Engineer: The target is a bacterial MoaF-like domain-containing protein: MSNAFPGVGHRYFVDFQAFRVELDFASETSLTYYNLDQSGNKVGSETVTIKVEAITDGIFLVTWQESDKTTVVHIEDYVRNTIVTNITASDLTFDQFHGTFRQLP

The starting design is a 73-residue minibinder: HPLTPEERAQRKRKAYYKLYFPLMIDGARKEVAEQRAAGIGADRSEEEEEAEINRVFKKTFQGYLAKLRAAEQ

Predicted structure:
């Protein structure tokens, strides 16, 4: 199998309870994230260069930096469909959110 | 065990995310629409427009988070 990261070519709805996003993985190095409004509509996005590493079977470390220097570290569990995001804002405030995700059609 | 001060602050920030995230998205959408009506960025692609909405949203959201941090002093 030449591609171990299962996210490539798929879009995911992610629910962190406090906010929701859509993740669209074009490749192992390219992600577009979309902010979702209360109705689930996409409003605003950024395409980022990511790094993906397998932690163990089905669980991936995905990391990137956004244009405003926000740094994001995800643990994406494709076995349980759970996700942890670790967000360090440009002012160094650190927040962690736990959520679930599902593949979109 | 009782929450540490940082744990309490994180819970407040999570509540503020829930309240302000959708408001800031709507505000960013409106601001970019106003830019376009004024002729600013009229030649943007759809992708560039989405990126500008995100930029405005993040700027506004950081401002609200800064106000929250000041109130926690």

Where do they meet?

Analyst: Every structure and binding outcome here comes from computation, not experiment. Two binder helices lie across the target's strands and adjoining loops. On helix 1, Arg13, Lys14, Tyr17 and Phe21 cover a patch around target Phe19, Asp95 and Phe97, while Ile25 and Arg29 reach target Val43. On helix 2, Glu50, Ile53 and Asn54 follow the target strand from Val43 to Ser45, and Lys58 and Arg69 pair with acidic side chains.

Engineer: With the start as our working design, what does the binder mutation Tyr17Gln do?

Analyst: Tyr17 rests against target Phe19 and Phe97. With glutamine, the modelled interface deteriorates. The binder shifts, Gln17 touches target Ala18 and hydrogen-bonds to target Arg20, and binder Arg13 loses its salt bridge to target Asp95. A ring probably suits this aromatic patch better than a flexible amide.

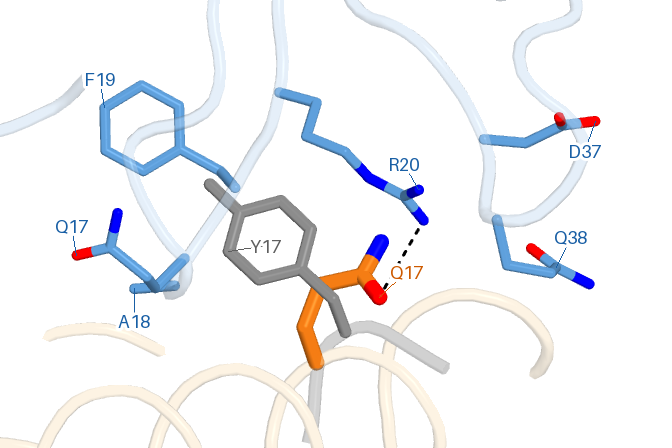
Tyr17Gln near target Ala18, Phe19 and Arg20, with the old binder overlaid on the new pose (old side chain gray, new orange, target blue). These views use one predicted model apiece and draw its polar contacts as dashes; a bond that most other predictions lack is treated as absent in the text.

Engineer: And Tyr17Gln together with Phe57Asp?

Analyst: This also replaces a helix 2 ring that only grazes target Asn35. Computed binding goes far down, and no reliable pose emerges. The extra damage suggests Phe57 matters beyond its slim contact, perhaps by supporting the binder's fold.

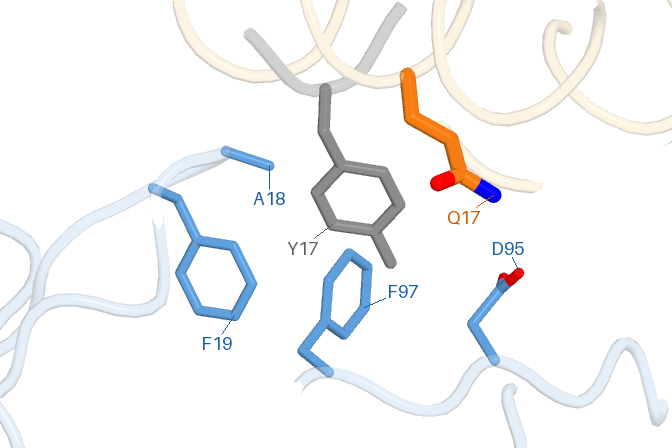
Tyr17Gln overlaid on the earlier pose, near target Phe19, Asp95 and Phe97.

Engineer: What about Asn54His?

Analyst: Asn54 hydrogen-bonds to target Tyr33 and Asn35 and lies over Gly44 and Ser45. Predicted binding is about unchanged, so asparagine stays. Histidine keeps that packing and the bond to target Tyr33, and adds contact with target Glu46, which may offset the missing Asn35 bond.

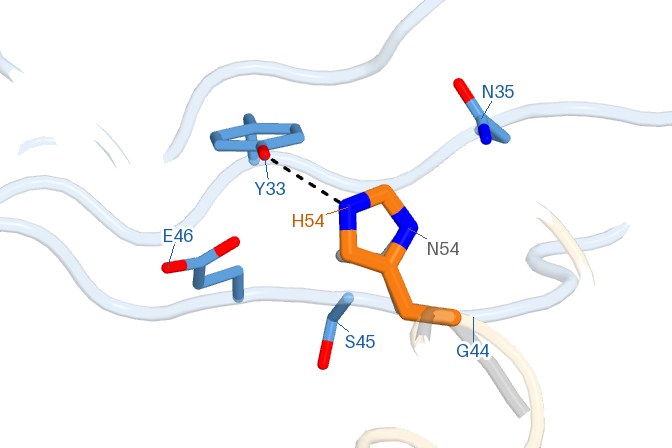
Asn54His among target Tyr33, Asn35 and Glu46.

Engineer: How about Tyr17Leu with Pro22Gln?

Analyst: Tyr17 meets the target's Phe19 and Phe97, and Pro22 its Gln38. This mutant is much less likely to bind, by the model, and has no dependable placement. Losing the aromatic ring or the proline's influence on helix shape could be responsible.

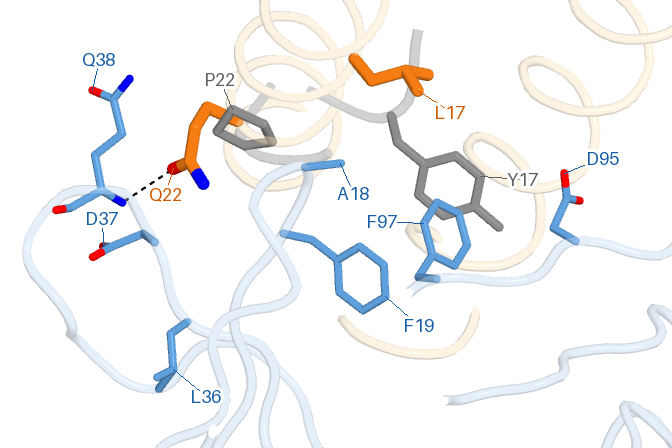
Tyr17Leu and Pro22Gln with target Phe19, Gln38 and Phe97.

Engineer: Arg13Asn with Phe21Gln?

Analyst: Arg13 forms a salt bridge with target Asp95 and bonds to the target's Phe94 backbone; Phe21 contacts target Phe19 and Asn35. The pair is expected to reduce affinity greatly. The pose is uncertain, and since a charge and a hydrophobic contact go together, neither can be singled out.

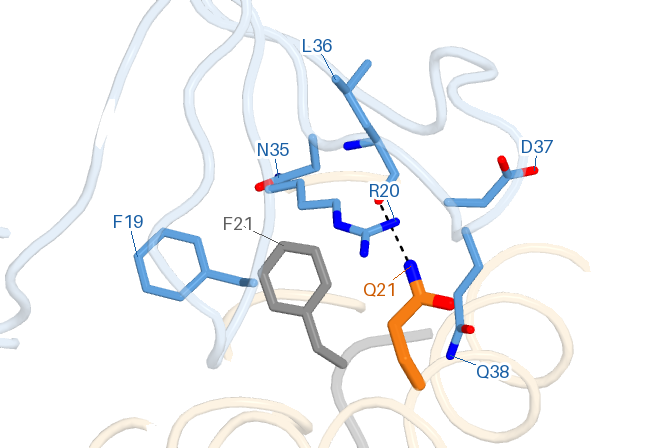
Phe21Gln near target Phe19 and Asn35.

Engineer: What happens with Lys14Leu and Asn54Gln?

Analyst: Lys14 lies against target Phe97 and bonds to the target's Gln96 backbone, while Asn54 links target Tyr33 and Asn35. The modelled interface holds about level, and neither mutation is kept. Leucine still touches Phe97 and glutamine makes both of asparagine's hydrogen bonds, so lysine's charge seems dispensable here.

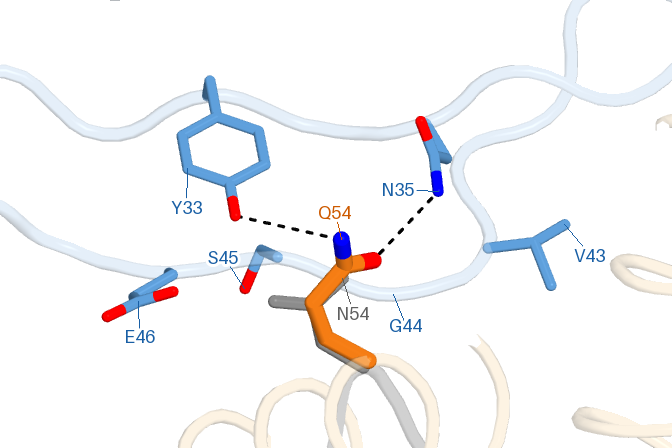
Asn54Gln beside target Tyr33 and Asn35.

Engineer: And Glu50Val with Asn54Leu?

Analyst: Glu50 hydrogen-bonds to the backbone of target Gly44 and Ser45, the same stretch Asn54 covers. Computed binding drops steeply, leaving no trustworthy pose. Leucine cannot make asparagine's side-chain hydrogen bonds, and valine is a poor helix former; either might contribute.

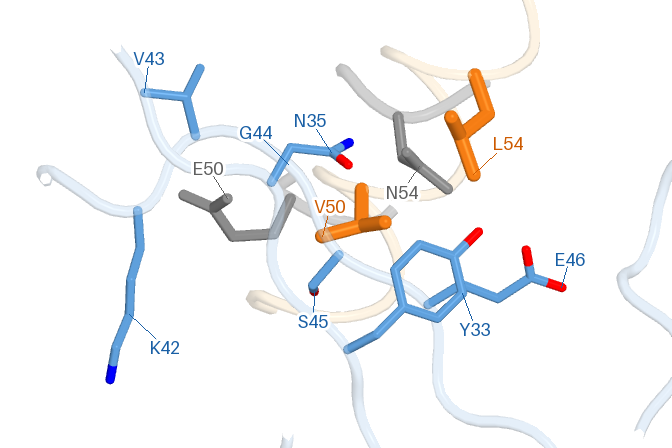
Glu50Val and Asn54Leu overlaid on the earlier pose, near target Tyr33, Gly44 and Ser45.

Engineer: Gln10Phe with Lys14Thr?

Analyst: Gln10 just brushes target Phe94 and Asp95, whereas Lys14 engages target Gln96 and Phe97. The modelled interface deteriorates severely, with no clear docking position. Threonine may be too short to reach Phe97, though the bulky new ring could also interfere.

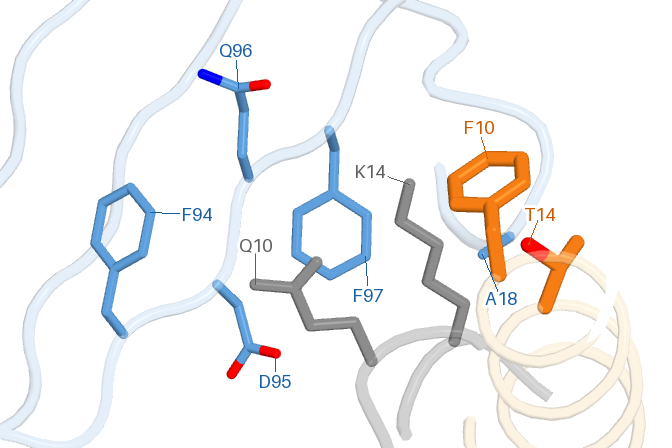
Gln10Phe and Lys14Thr along target Phe94 to Phe97.

Engineer: What does Lys14Asn do alone?

Analyst: It replaces the same contacts with target Gln96 and Phe97, and is expected to reduce affinity sharply. Asn14 loses both and only skims target Ala18. Given that leucine is tolerated, this position probably needs enough hydrocarbon to reach Phe97.

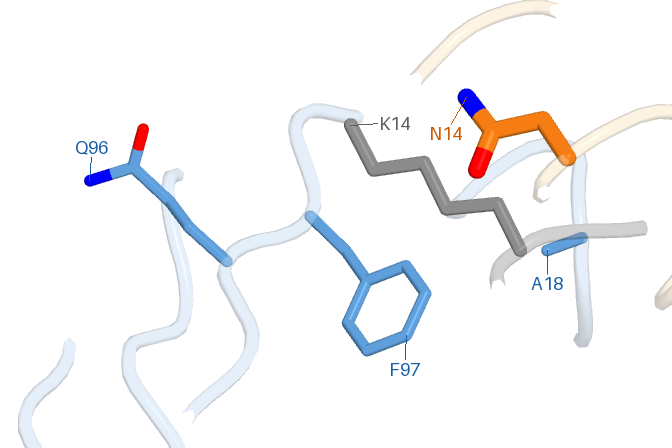
Lys14Asn with target Ala18, Gln96 and Phe97.

Engineer: How about Ile25Leu with Glu50Leu?

Analyst: Ile25 touches target Asn35 and Val43, and Glu50 bonds to the target backbone at Gly44 and Ser45. The modelled interface improves, and this becomes the working design. Leu25 keeps the same neighbours. Leu50 retains the backbone-to-backbone bond with Ser45 and settles against target Tyr34, Lys42, Val43 and Gly44. That added packing plausibly outweighs a lost salt bridge between binder Arg29 and target Asp37.

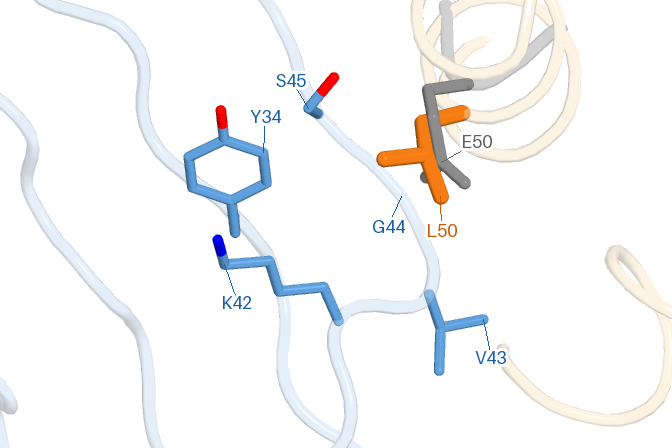
Glu50Leu with target Tyr34 and Lys42 to Ser45.

Engineer: On that background, Asn54Ile?

Analyst: Asn54 still bonds to target Tyr33 and Asn35. By the model, the mutant is far less likely to bind. No convincing pose forms, presumably because a branched hydrocarbon cannot satisfy those polar partners.

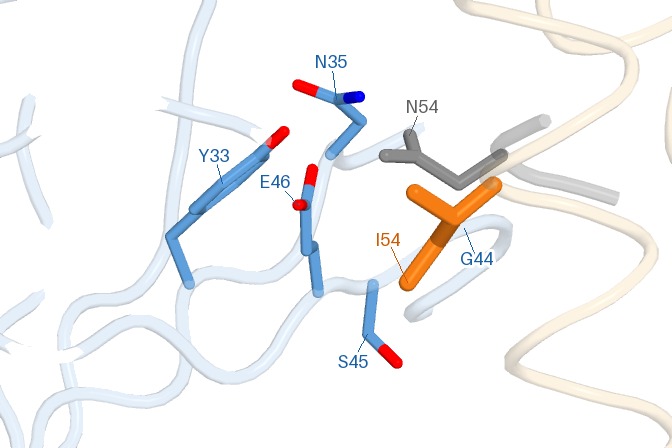
Asn54Ile overlaid on the earlier pose, near target Tyr33 and Asn35.

Engineer: Ala15Glu with Tyr64Phe?

Analyst: Neither Ala15 on helix 1 nor Tyr64 on helix 2 touches the target consistently. Computed binding goes up, and both mutations join the working design. The new residues make no steady contact either, but binder Arg29 regains target Asp37, and binder Gln10 and Gln62 gain hydrogen bonds to the target's Phe94 backbone and Asp68, respectively. The effect looks indirect, and the contacts don't reveal its cause.

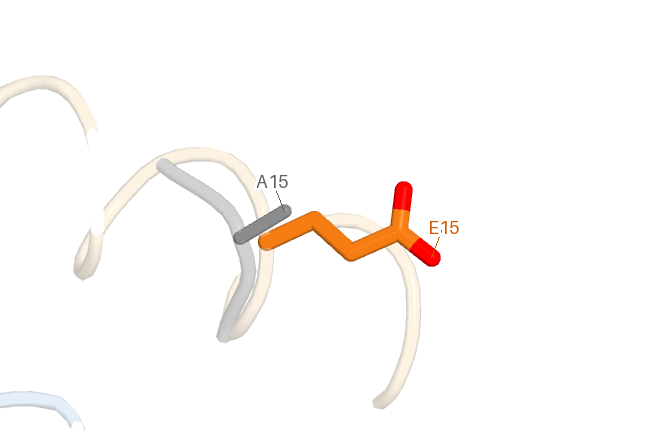
Ala15Glu, with no target residue near enough to draw.

Engineer: What about Asn54Ser with Lys58His?

Analyst: Asn54 holds target Tyr33 and Asn35, and Lys58 forms salt bridges with target Glu46, Glu66 and Asp68. The modelled interface deteriorates badly. The binder moves, Ser54 keeps its packing without the hydrogen bonds, and His58 hardly reaches the target. Shorter and mostly neutral, histidine likely suits the acidic cluster poorly, though either mutation could drive the loss.

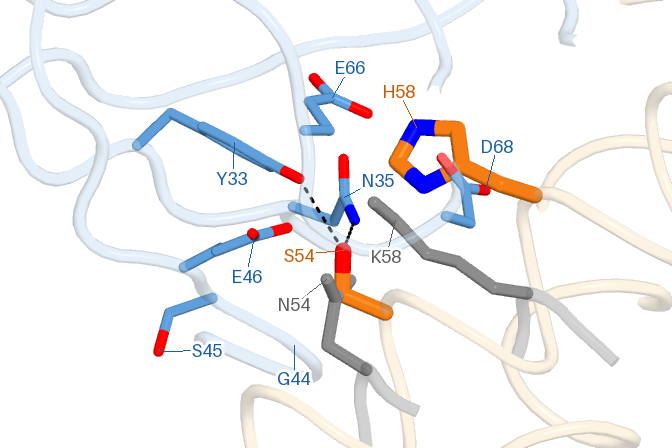
Asn54Ser and Lys58His with target Tyr33, Asn35, Glu46, Glu66 and Asp68.

Engineer: And the reversion Leu25Ile?

Analyst: Leu25 sits against target Asn35 and Val43. Computed binding stays about the same, and leucine remains. Isoleucine touches only Val43, apparently enough, which points to Glu50Leu as the source of their earlier joint gain.

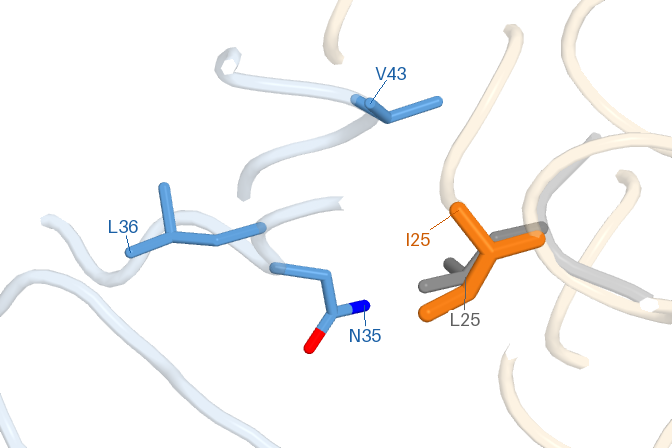
Leu25Ile near target Asn35, Leu36 and Val43.

Engineer: What does Phe21Ile do?

Analyst: In the working design, Phe21 leans on target Phe19. The mutation is expected to enhance affinity and is carried forward. Ile21 keeps that contact, while binder Gln10 loses its bond to target Phe94. The smaller hydrophobic side chain may fit more comfortably, but the contacts alone don't explain the gain.

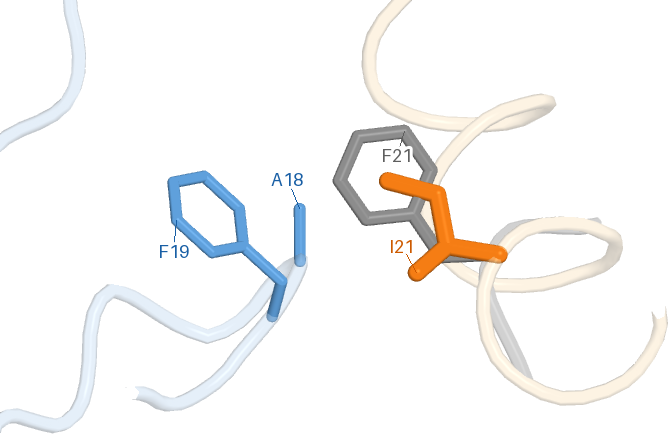
Phe21Ile beside target Ala18 and Phe19.

Engineer: Glu6Phe with Lys18Arg?

Analyst: On helix 1, Glu6 scarcely meets target Phe94, and Lys18 rests on target Ala18. Computed binding falls a long way, and the binder cannot be placed reliably. Both replacements are bulkier and might crowd the interface, but the cause is unresolved.

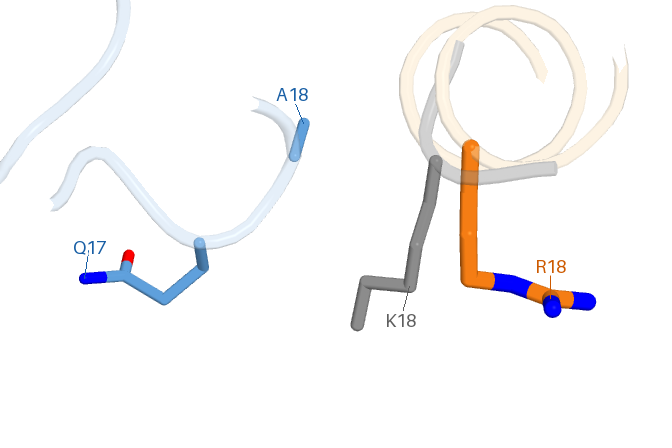
Lys18Arg overlaid on the earlier pose, near target Gln17 and Ala18.

Engineer: How does Asn54Leu fare by itself?

Analyst: It removes the amide that bonds to target Tyr33 and Asn35. The mutant is much less likely to bind, by the model, and lacks a credible pose. Since leucine is comfortable in helices, lost hydrogen bonding is a likelier cause than a weakened helix.

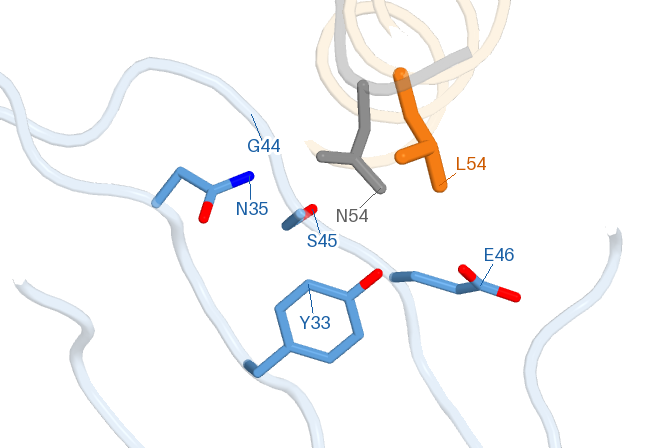
Asn54Leu overlaid on the earlier pose, near target Tyr33 and Asn35.

Engineer: Pro22Ser with Leu50Ser?

Analyst: Pro22 contacts target Gln38, and Leu50 covers target Tyr34 and Lys42 to Gly44. Together the mutations are expected to reduce affinity substantially. Ser22 still touches Gln38. Ser50 hydrogen-bonds to target Ser45 but loses leucine's packing, and binder Glu47 loses a bond to target Tyr34. The uncovered patch is a plausible cause, although replacing proline may also matter.

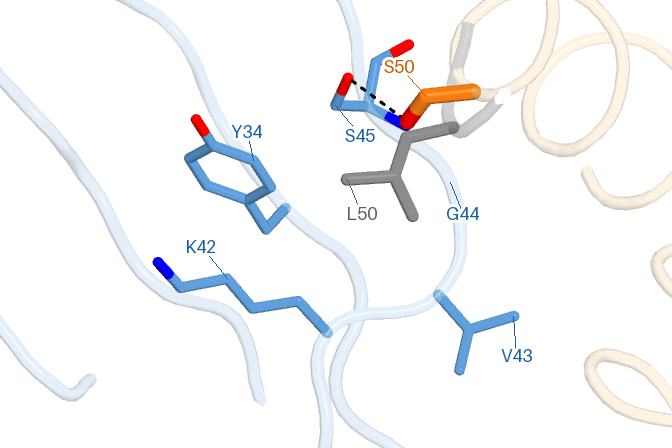
Leu50Ser with target Tyr34, Val43 and Ser45.

Engineer: And Gln62Arg?

Analyst: Gln62, on helix 2, hydrogen-bonds to target Asp68 and Ser90. Predicted binding barely moves, so glutamine stays. Arg62 forms a salt bridge with Asp68 but gives up Ser90, and binder Arg69 loses its bridge to target Asp91. The changes seem to cancel.

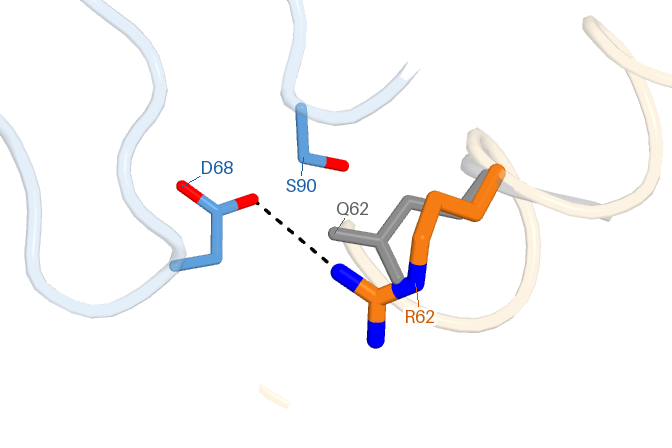
Gln62Arg near target Asp68 and Ser90.

Engineer: Which design comes out best overall?

Analyst: The one carrying Ala15Glu, Phe21Ile, Ile25Leu, Glu50Leu and Tyr64Phe. By the model, it is far more likely to bind than the start, and its interface is predicted with confidence. Its sequence is: HPLTPEERAQRKRKEYYKLYIPLMLDGARKEVAEQRAAGIGADRSEEEELAEINRVFKKTFQGFLAKLRAAEQ

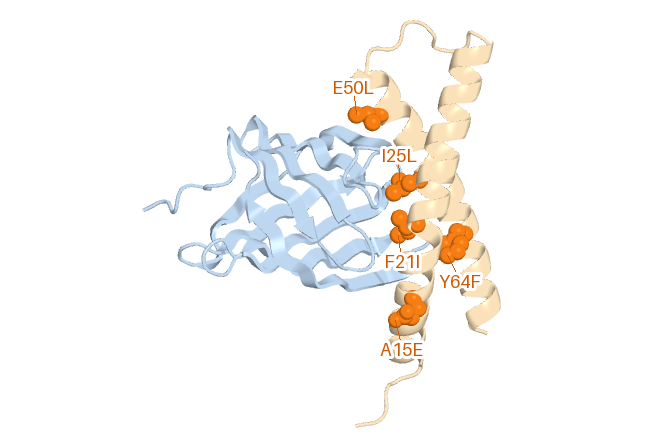
The final complex, with the target pale blue, the binder pale orange and side chains that differ from the start as orange spheres.

Engineer: So what does this target want from a binder?

Analyst: On helix 1, the predictions favor nonpolar contact with the target's aromatic patch: tyrosine at 17, lysine or leucine at 14 to reach target Phe97, and isoleucine over phenylalanine at 21 against target Phe19. Either leucine or isoleucine at 25 serves against target Val43.

On helix 2, they favor leucine at 50 to cover target Tyr34 and Val43, and a side chain at 54 that hydrogen-bonds to target Tyr33, as asparagine, histidine and glutamine do. The best design also pairs binder Arg13, Arg29, Lys58 and Arg69 with the target's acidic residues, though no single mutation isolates their worth.

The predictions argue against leucine or isoleucine at 54, asparagine at 14 and glutamine at 17. On the weaker evidence of paired mutations, they also discourage serine at 50, aspartate at 57 and giving up the positive charge at 13 or 58.